The binder covers a largely helical surface of ZapA, a bacterial cell division protein, here from Pseudomonadota. This surface runs from a hydrophobic patch near the target's N-terminus, along a helix bearing both polar and nonpolar side chains, to a pair of basic residues. All structures and binding outcomes described here are computed rather than measured.

The target sequence is: MSNTSLGAELQQLSYSLEILIIKEPDIDRKEQLREKLQKVLNIIRELVDANVLAATQEYTKARESVEQVNAKILVAIQDLAKVAETINNVSKALDILEKLLKAAKP

The starting design, a 74-residue minibinder, is: SVDDYIDALKKLQKELKKMDSENAELQLKFLSKLIELVKENKDYFESDEGYYDLAEIIERAPARVRTASQQMKF

Predicted complex (target, then binder):
Amino acid sequence: MSNTSLGAELQQLSYSLEILIIKEPDIDRKEQLREKLQKVLNIIRELVDANVLAATQEYTKARESVEQVNAKILVAIQDLAKVAETINNVSKALDILEKLLKAAKP
Amino acid sequence: SVDDYIDALKKLQKELKKMDSENAELQLKFLSKLIELVKENKDYFESDEGYYDLAEIIERAPARVRTASQQMKF
């Protein structure tokens, strides 16, 4: 049984946010989603450059957090009432990803 | 045009189909959903806001394809 890597989960998150942005009719939530997407893309670029170690607690926490957000976004794509909650969940995952990034940089 | 962007998304699908990875299969699914959304909502995507969203998706797509293999390293 294979585990999805953090990189794959982050790529899924970025695409899921693209779809959600398209479907979200409220301009304020749309702009919030765009802001989160930009932060996700920035973190992906920084993690590619960083020396990330998969055997760390920071990596495991980040991967699990992004996996949980990805599951919730799939629900929000089908039920836009959950977009505000999803934006908050993405923010929490970004906080955990920032900790991973700090641990990976010298 | 919107039709040109749909063709660009389909070309990206062709590139991803050459890859044998979990990430590539995931991207193919999302690109298929995206193409259908664009086709179903052409009026929106011809508007300034919709075209901006579509143009940004296309701009980001080559990097996503390249980084899919890089992200399998972490």
């Amino acid at each position: 049984m294979s585990n999805t890597s953090l990189g794959a989960e982050l790529q899924q998150l970025s695409y899921s946010l693209e779809i959600l942005i398209i479907k979200e009719p409220d301009i304020d939530r749309k702009e919030q989603l765009r802001e989160k997407l930009q932060k996700v893309l920035n973190i992906i670029r920084e993690l590619v450059d960083a020396n990330v170690l998969a055997a760390t607690q920071e990596y495991t926490k980040a991967r699990e957090s992004v996996e949980q957000v990805n599951a919730k976004i799939l629900v929000a794509i089908q039920d836009l009432a959950k977009v505000a909650e999803t934006i908050n969940n993405v923010s929490k995952a970004l906080d955990i990803l920032e900790k991973l990034l700090k641990a990976a940089k010298p | 045009s919107v039709d040109d962007y749909i063709d660009a998304l389909k070309k990206l699908q062709k590139e991803l189909k050459k890859m044998d990875s979990e990430n590539a299969e995931l991207q193919l699914k999302f690109l298929s959903k995206l193409i259908e959304l664009v086709k179903e909502n052409k009026d929106y995507f011809e508007s300034d806001e919709g075209y901006y969203d579509l143009a940004e998706i296309i701009e980001r797509a080559p990097a996503r394809v390249r980084t899919a293999s890089q992200q399998m390293k972490f």

The binder meets ZapA mainly through its second and third helices. In the second, Gln27, Phe30 and Phe45 lie against the target's Tyr15, Ile19 and Ile22. In the third, Arg60 and Arg64 pair with the target's Glu18, while Glu49 and Asp53 face its Lys30 and Arg34. The binder's terminal Phe74 rests among the target's Leu6, Gly7, Leu47, Val48 and Val52. Each mutant is built on, and compared with, the best design so far, called the template.

D53N leaves predicted binding essentially unchanged. Asp53, in the binder's third helix, forms salt bridges with the target's Lys30 and Arg34, whereas the similarly sized but neutral asparagine keeps only a hydrogen bond to Arg34. The charge therefore seems dispensable, perhaps because ion pairs at a protein surface gain little over interactions with water. The template stays as it is.

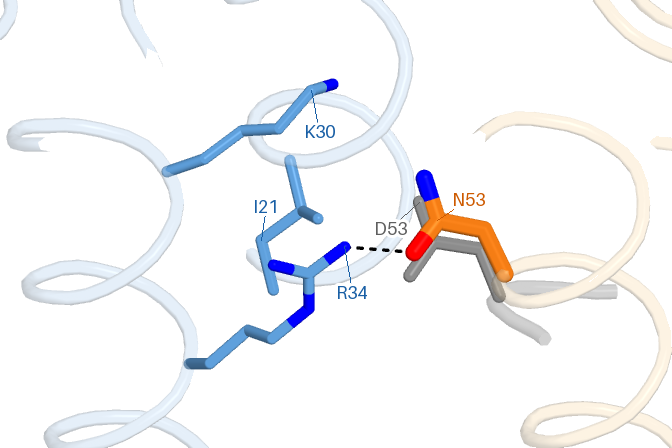
D53N beside the target's Ile21, Lys30 and Arg34, with the old side chain in gray, the new one in orange and target residues in blue. These views use one predicted model apiece and draw its polar contacts as dashes; the description keeps to bonds found in a majority of the models.

With R64I, the modelled interaction gets weaker. Arg64, further along the same helix, hydrogen-bonds to the side chain and backbone of the target's Ser14, lies against Tyr15 and Glu18, and forms a salt bridge with Glu18. A short, branched hydrocarbon can supply none of these polar interactions. The mutant cannot be placed reliably on the target, and Arg64 is retained.

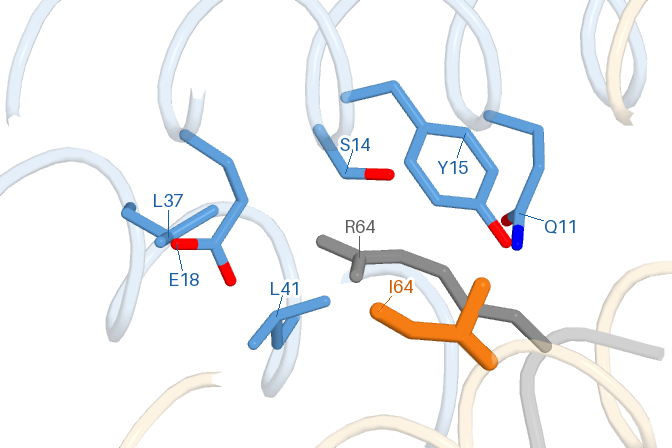
R64I with the target's Gln11, Ser14, Tyr15, Glu18, Leu37 and Leu41.

L34F reduces predicted binding. Leu34, in the binder's second helix, only grazes the target's Ile22. Phenylalanine reaches both Ile19 and Ile22, and the binder's Tyr44 also meets Ile22, but its Phe30 and Lys33 lose their hold on Ile19. The larger ring may gain its contacts at its neighbours' expense, and the edit is dropped.

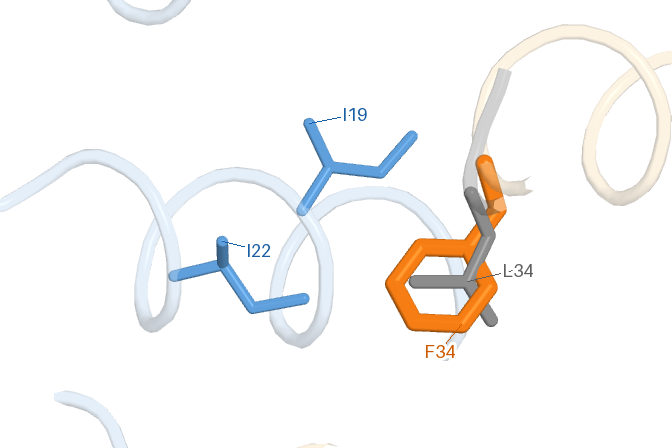
L34F next to the target's Ile19 and Ile22.

Predicted binding is much weaker with F45K. In the template, this second-helix phenylalanine sits against the target's Ile22, and with lysine no dependable binding arrangement emerges. A flexible, charged side chain is probably a poor substitute for a ring that covers a hydrophobic residue. Phe45 stays.

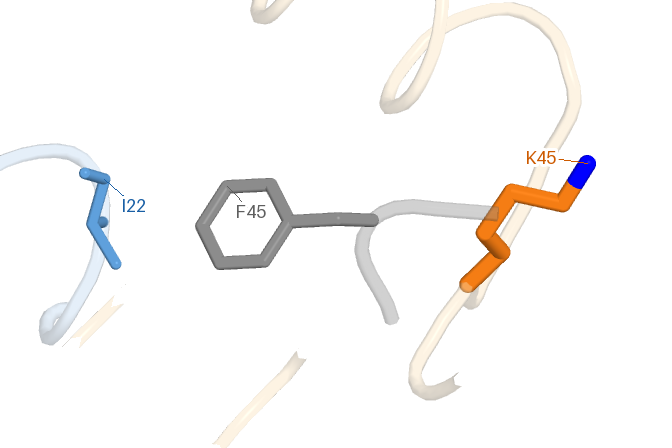
F45K near the target's Ile22, with the mutant laid onto the template's pose.

R64F is expected to hurt binding. The ring settles against the target's Gln11 and Leu41, and the binder's Leu37 picks up Ile19, but the arginine's bonds to Ser14 and Glu18 are gone. The new packing apparently does not repay the loss of that polar network, so the template is unaltered.

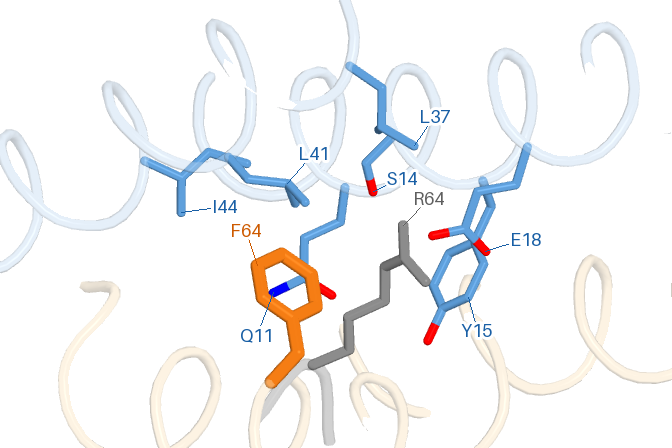
R64F among the target's Gln11, Ser14, Tyr15, Glu18, Leu37, Leu41 and Ile44.

The double mutant L31F+R60H also has weaker predicted binding. Position 31, in the second helix, makes no lasting contact with ZapA as either residue. In the third helix, histidine preserves Arg60's contact with the target's Leu41 but not its salt bridge to Glu18. The binder's Lys33 also leaves Ile19, and the backbone of Phe74 loses its hydrogen bond to the target's Ser5. The missing salt bridge is a plausible cause, although the two edits cannot be separated, and neither is kept.

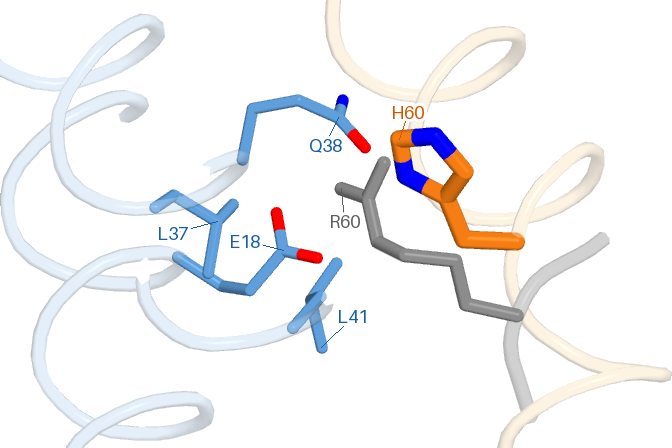
R60H, from the double mutant, with the target's Glu18, Leu37, Gln38 and Leu41.

R64M makes the modelled interaction far weaker, and the mutant has no reliable placement on ZapA. Methionine is long and flexible like arginine, but lacks the guanidinium group that engages the target's Ser14 and Glu18. Together with isoleucine and phenylalanine, it suggests that the site needs charge and hydrogen-bond donors, whatever the shape of the side chain. The template keeps Arg64.

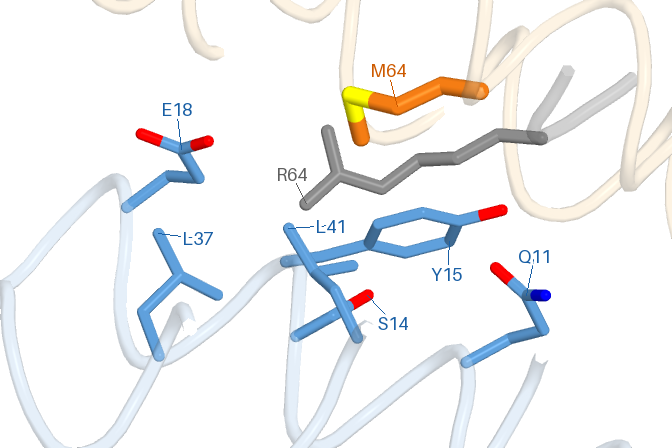
R64M surrounded by the target's Gln11, Ser14, Tyr15, Glu18, Leu37 and Leu41.

D53E improves predicted binding. The longer acid keeps the salt bridge to the target's Arg34, gives up the one to Lys30, and comes close to the like charge of Glu18. Elsewhere, the binder's Asn23 no longer packs against Gln11, and Gln27 loses its hydrogen bond to Tyr15. These changes do not explain the gain, though glutamate's greater preference for helices may contribute. This mutant becomes the template.

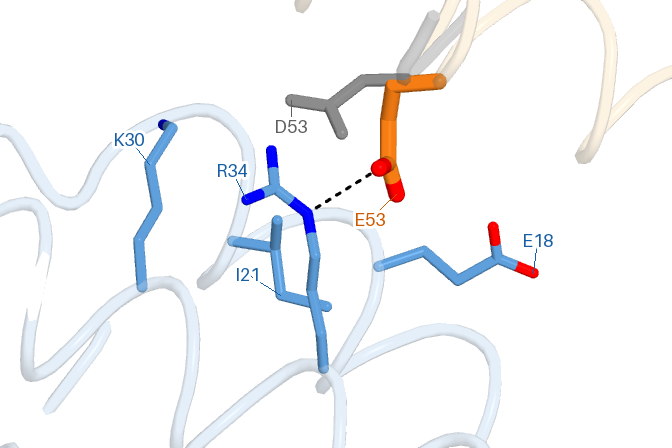
D53E with the target's Glu18, Ile21, Lys30 and Arg34.

On the new template, L34F greatly reduces predicted binding. Phenylalanine again turns a glancing contact with the target's Ile22 into a firmer one, while the binder's Leu26 comes away from the target's Ala8. In both backgrounds the ring costs contacts elsewhere along the second helix, which suggests that its bulk disturbs how the helix sits. Leu34 remains.

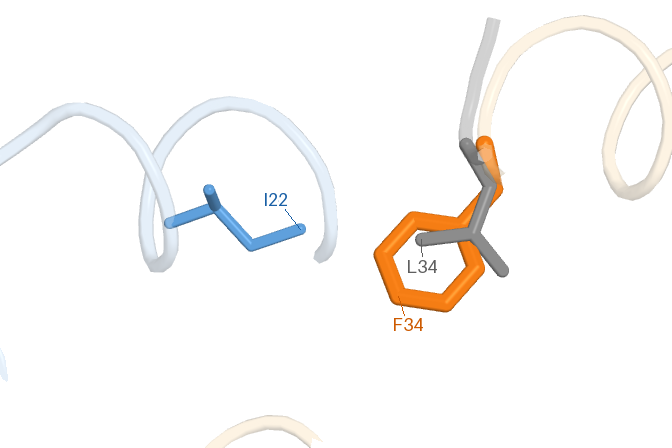
L34F beside the target's Ile22.

Predicted binding is stronger with Q27L. This second-helix glutamine lies against the target's Tyr15 but, in the current template, no longer hydrogen-bonds to it. Leucine keeps the contact and offers the aromatic ring a wholly nonpolar partner, which is probably a better match than an amide. The close approach of the binder's Glu53 to the target's Glu18 also disappears. The template now carries D53E+Q27L.

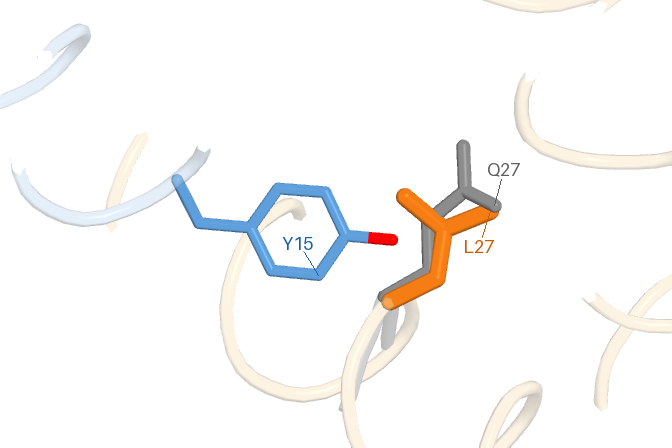
Q27L against the target's Tyr15.

L26M+F30M weakens the modelled interaction sharply. Both positions lie in the second helix. Residue 26 trades the target's Ala8 for Gln12, while residue 30, which as phenylalanine spans Tyr15, Glu18 and Ile19, now touches only Tyr15 and Ser16. Losing a broad, rigid ring over this patch could well be costly, but the blame cannot be assigned to either edit alone. Both are discarded.

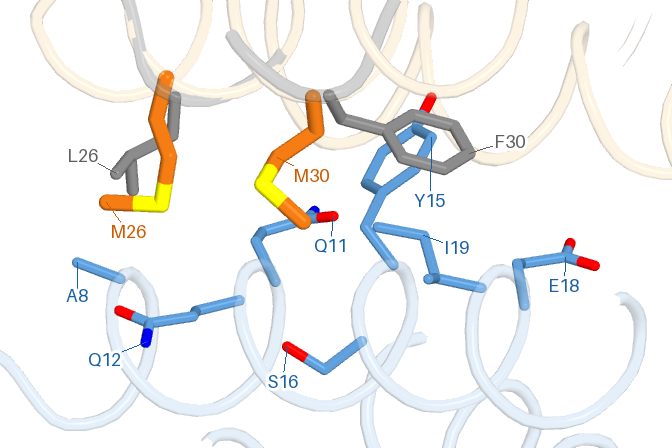
L26M+F30M with the target's Ala8, Gln11, Gln12, Tyr15, Ser16, Glu18 and Ile19.

I57Y is expected to hurt binding considerably. Ile57, in the third helix, rests against the target's Glu18. Tyrosine keeps that contact, reaches Ile22 and hydrogen-bonds to the backbone of Glu18, while the binder's Arg60 loses Leu41. Despite its added contacts, the ring may be too large to sit comfortably between the helices. The template retains isoleucine.

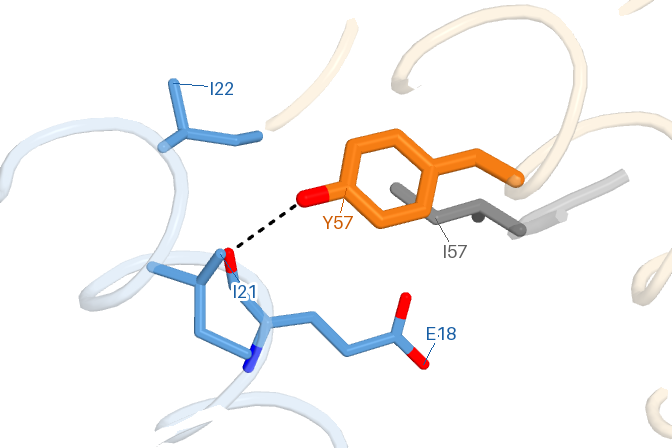
I57Y near the target's Glu18, Ile21 and Ile22.

With P62R, predicted binding is improved. Neither residue makes a persistent contact with ZapA, yet the interface around them shifts. The binder's Glu53 regains its salt bridge to Lys30, Ile57 moves from Glu18 to Ile22, Arg60 exchanges the target's Leu41 for Leu37, and Glu49 loses its salt bridge to Arg34. Proline lacks the backbone amide hydrogen needed for regular helical bonding, so its removal probably lets the third helix adopt a more suitable shape. The edit joins the template.

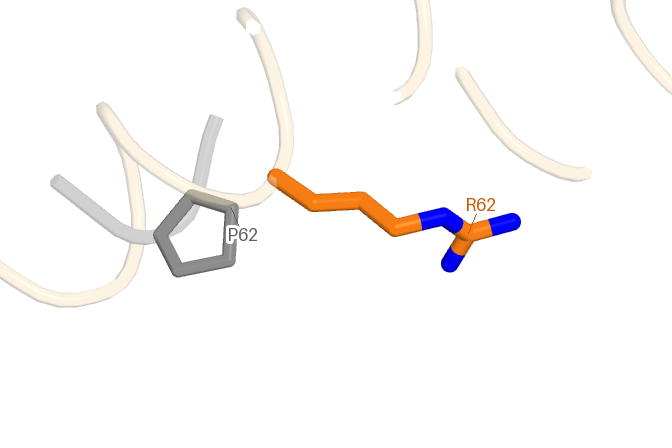
P62R, with no target residue close enough to be drawn.

F45W+E49T makes no appreciable difference to predicted binding. Tryptophan covers the target's Ile22 as phenylalanine does. Glu49, in the third helix, now only brushes the target's Ile27 and Lys30, and threonine makes no stable contact. Unless the two effects cancel, position 45 accepts another aromatic residue and position 49 contributes little in this template. Neither edit is carried forward.

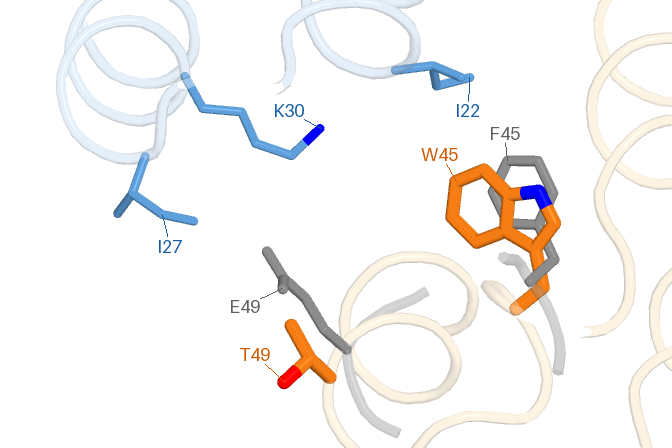
F45W+E49T with the target's Ile22, Ile27 and Lys30.

The modelled interaction gets stronger with N23R+M72L. In the second helix, Asn23 hydrogen-bonds to the target's Gln11, whereas arginine lies against that residue and forms a hydrogen bond involving the backbone. In the C-terminal loop, leucine keeps Met72's contacts with Gly7 and Gln11 but lets go of Ile44. The binder's Leu26 also comes to rest on Gln11. Closer packing around this glutamine may account for the gain, though it cannot be credited to one edit. Both enter the template.

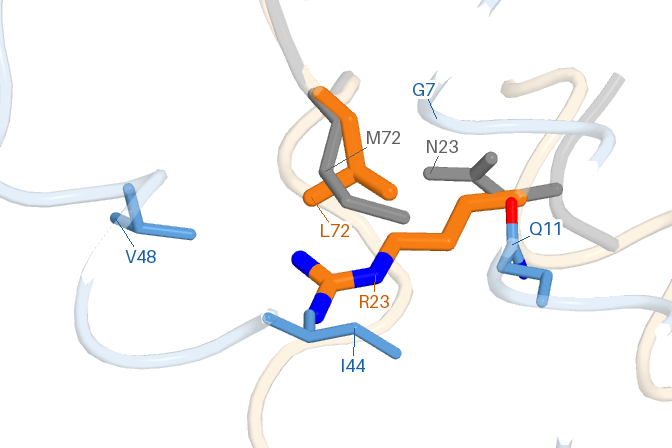
N23R+M72L with the target's Gly7, Gln11, Ile44 and Val48.

Predicted binding is about the same after Y5R. The position lies in the binder's first helix, and neither tyrosine nor arginine has any sustained contact with ZapA, consistent with the lack of effect. The template keeps Tyr5.

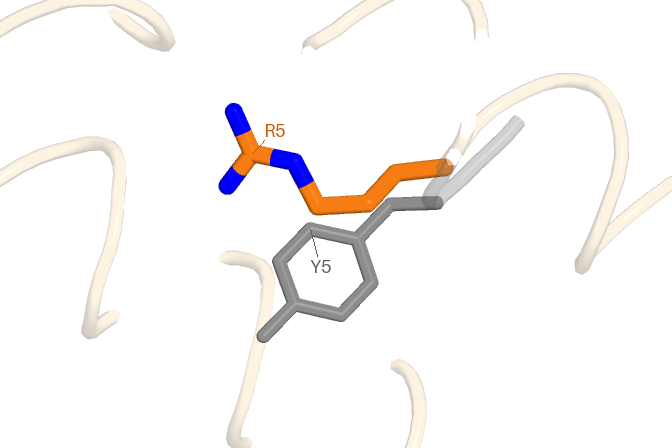
Y5R, which has no target residue near enough to be drawn.

L27N lowers predicted binding. Asparagine still lies against the target's Tyr15 and adds a hydrogen bond involving the backbone, but it is smaller, more polar and less suited to a helix than leucine. Since leucine outperforms both glutamine and asparagine, nonpolar contact with the ring appears more valuable here than hydrogen bonding. Leu27 is retained.

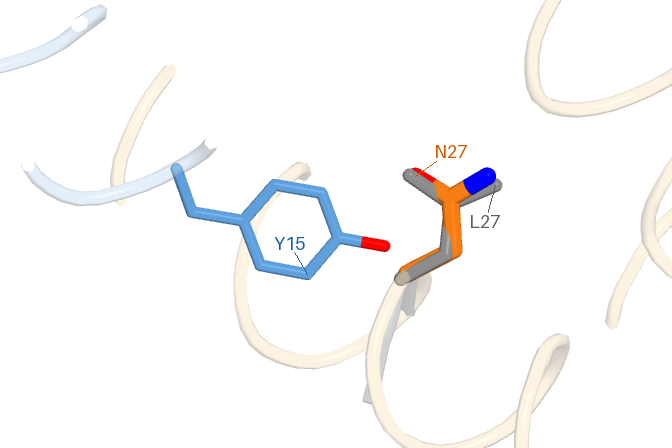
L27N beside the target's Tyr15.

E53I leaves the modelled interaction effectively as it was. Isoleucine gives up the salt bridges to the target's Lys30 and Arg34 and simply packs against Lys30. The binder's Glu49 and Glu56 take over, pairing with Lys30 and Arg34 respectively, while its Leu37 shifts from Ile19 to Ile22. This compensation may explain the tolerance and, as with D53N, the charge at position 53 seems replaceable. The template keeps glutamate.

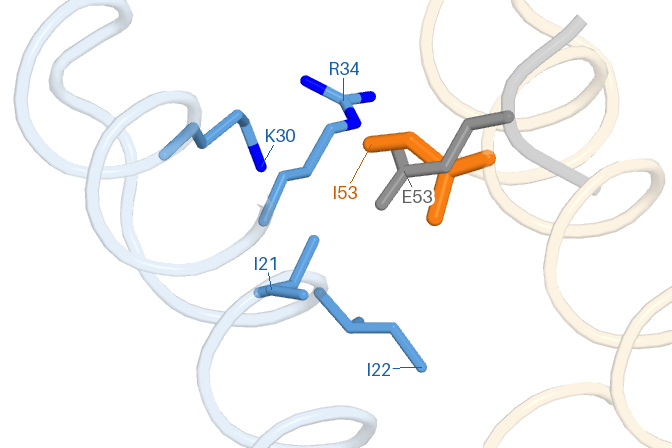
E53I with the target's Ile21, Ile22, Lys30 and Arg34.

The best design overall is therefore N23R+Q27L+D53E+P62R+M72L. Its predicted binding is far stronger than that of the starting design, and its interface is modelled with confidence.

Its sequence is: SVDDYIDALKKLQKELKKMDSERAELLLKFLSKLIELVKENKDYFESDEGYYELAEIIERARARVRTASQQLKF

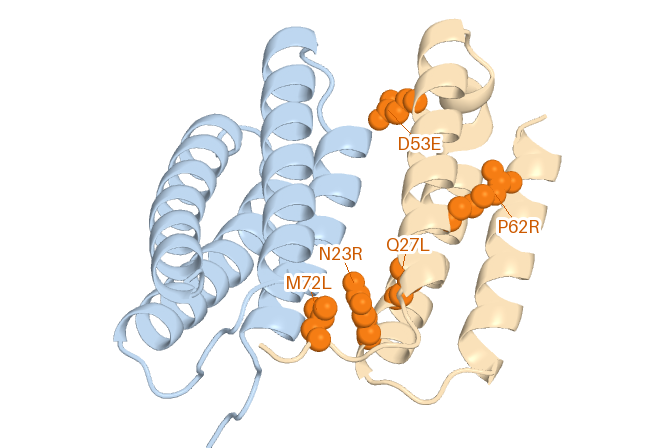
The whole final complex, with the target in pale blue, the binder in pale orange and the side chains that differ from the start as orange spheres.

For this surface of ZapA, the predictions favor a charged centre flanked by well-fitted hydrophobic contacts. The target's Ser14 and Glu18 are best served by arginine at binder position 64, with Arg60 probably supporting it at Glu18. The target's Tyr15, Ile19 and Ile22 suit nonpolar partners: leucine at 27, an aromatic residue at 45, and the existing Phe30, Leu37 and Ile57. Arg23, Leu26 and Leu72 gather around the target's Gln11, and Phe74 occupies the hydrophobic patch beside Leu6, although its importance is untested. Glutamate at 53 suits the target's Lys30 and Arg34, but that position tolerates neutral residues.

The predictions argue against hydrophobic replacements for Arg64, lysine at 45, amides at 27, bulky rings at 34 and 57, and proline at 62 within the third helix. Added contacts do not by themselves improve predicted binding, and an edit that never touches the target can still help, probably by shaping the helix that does.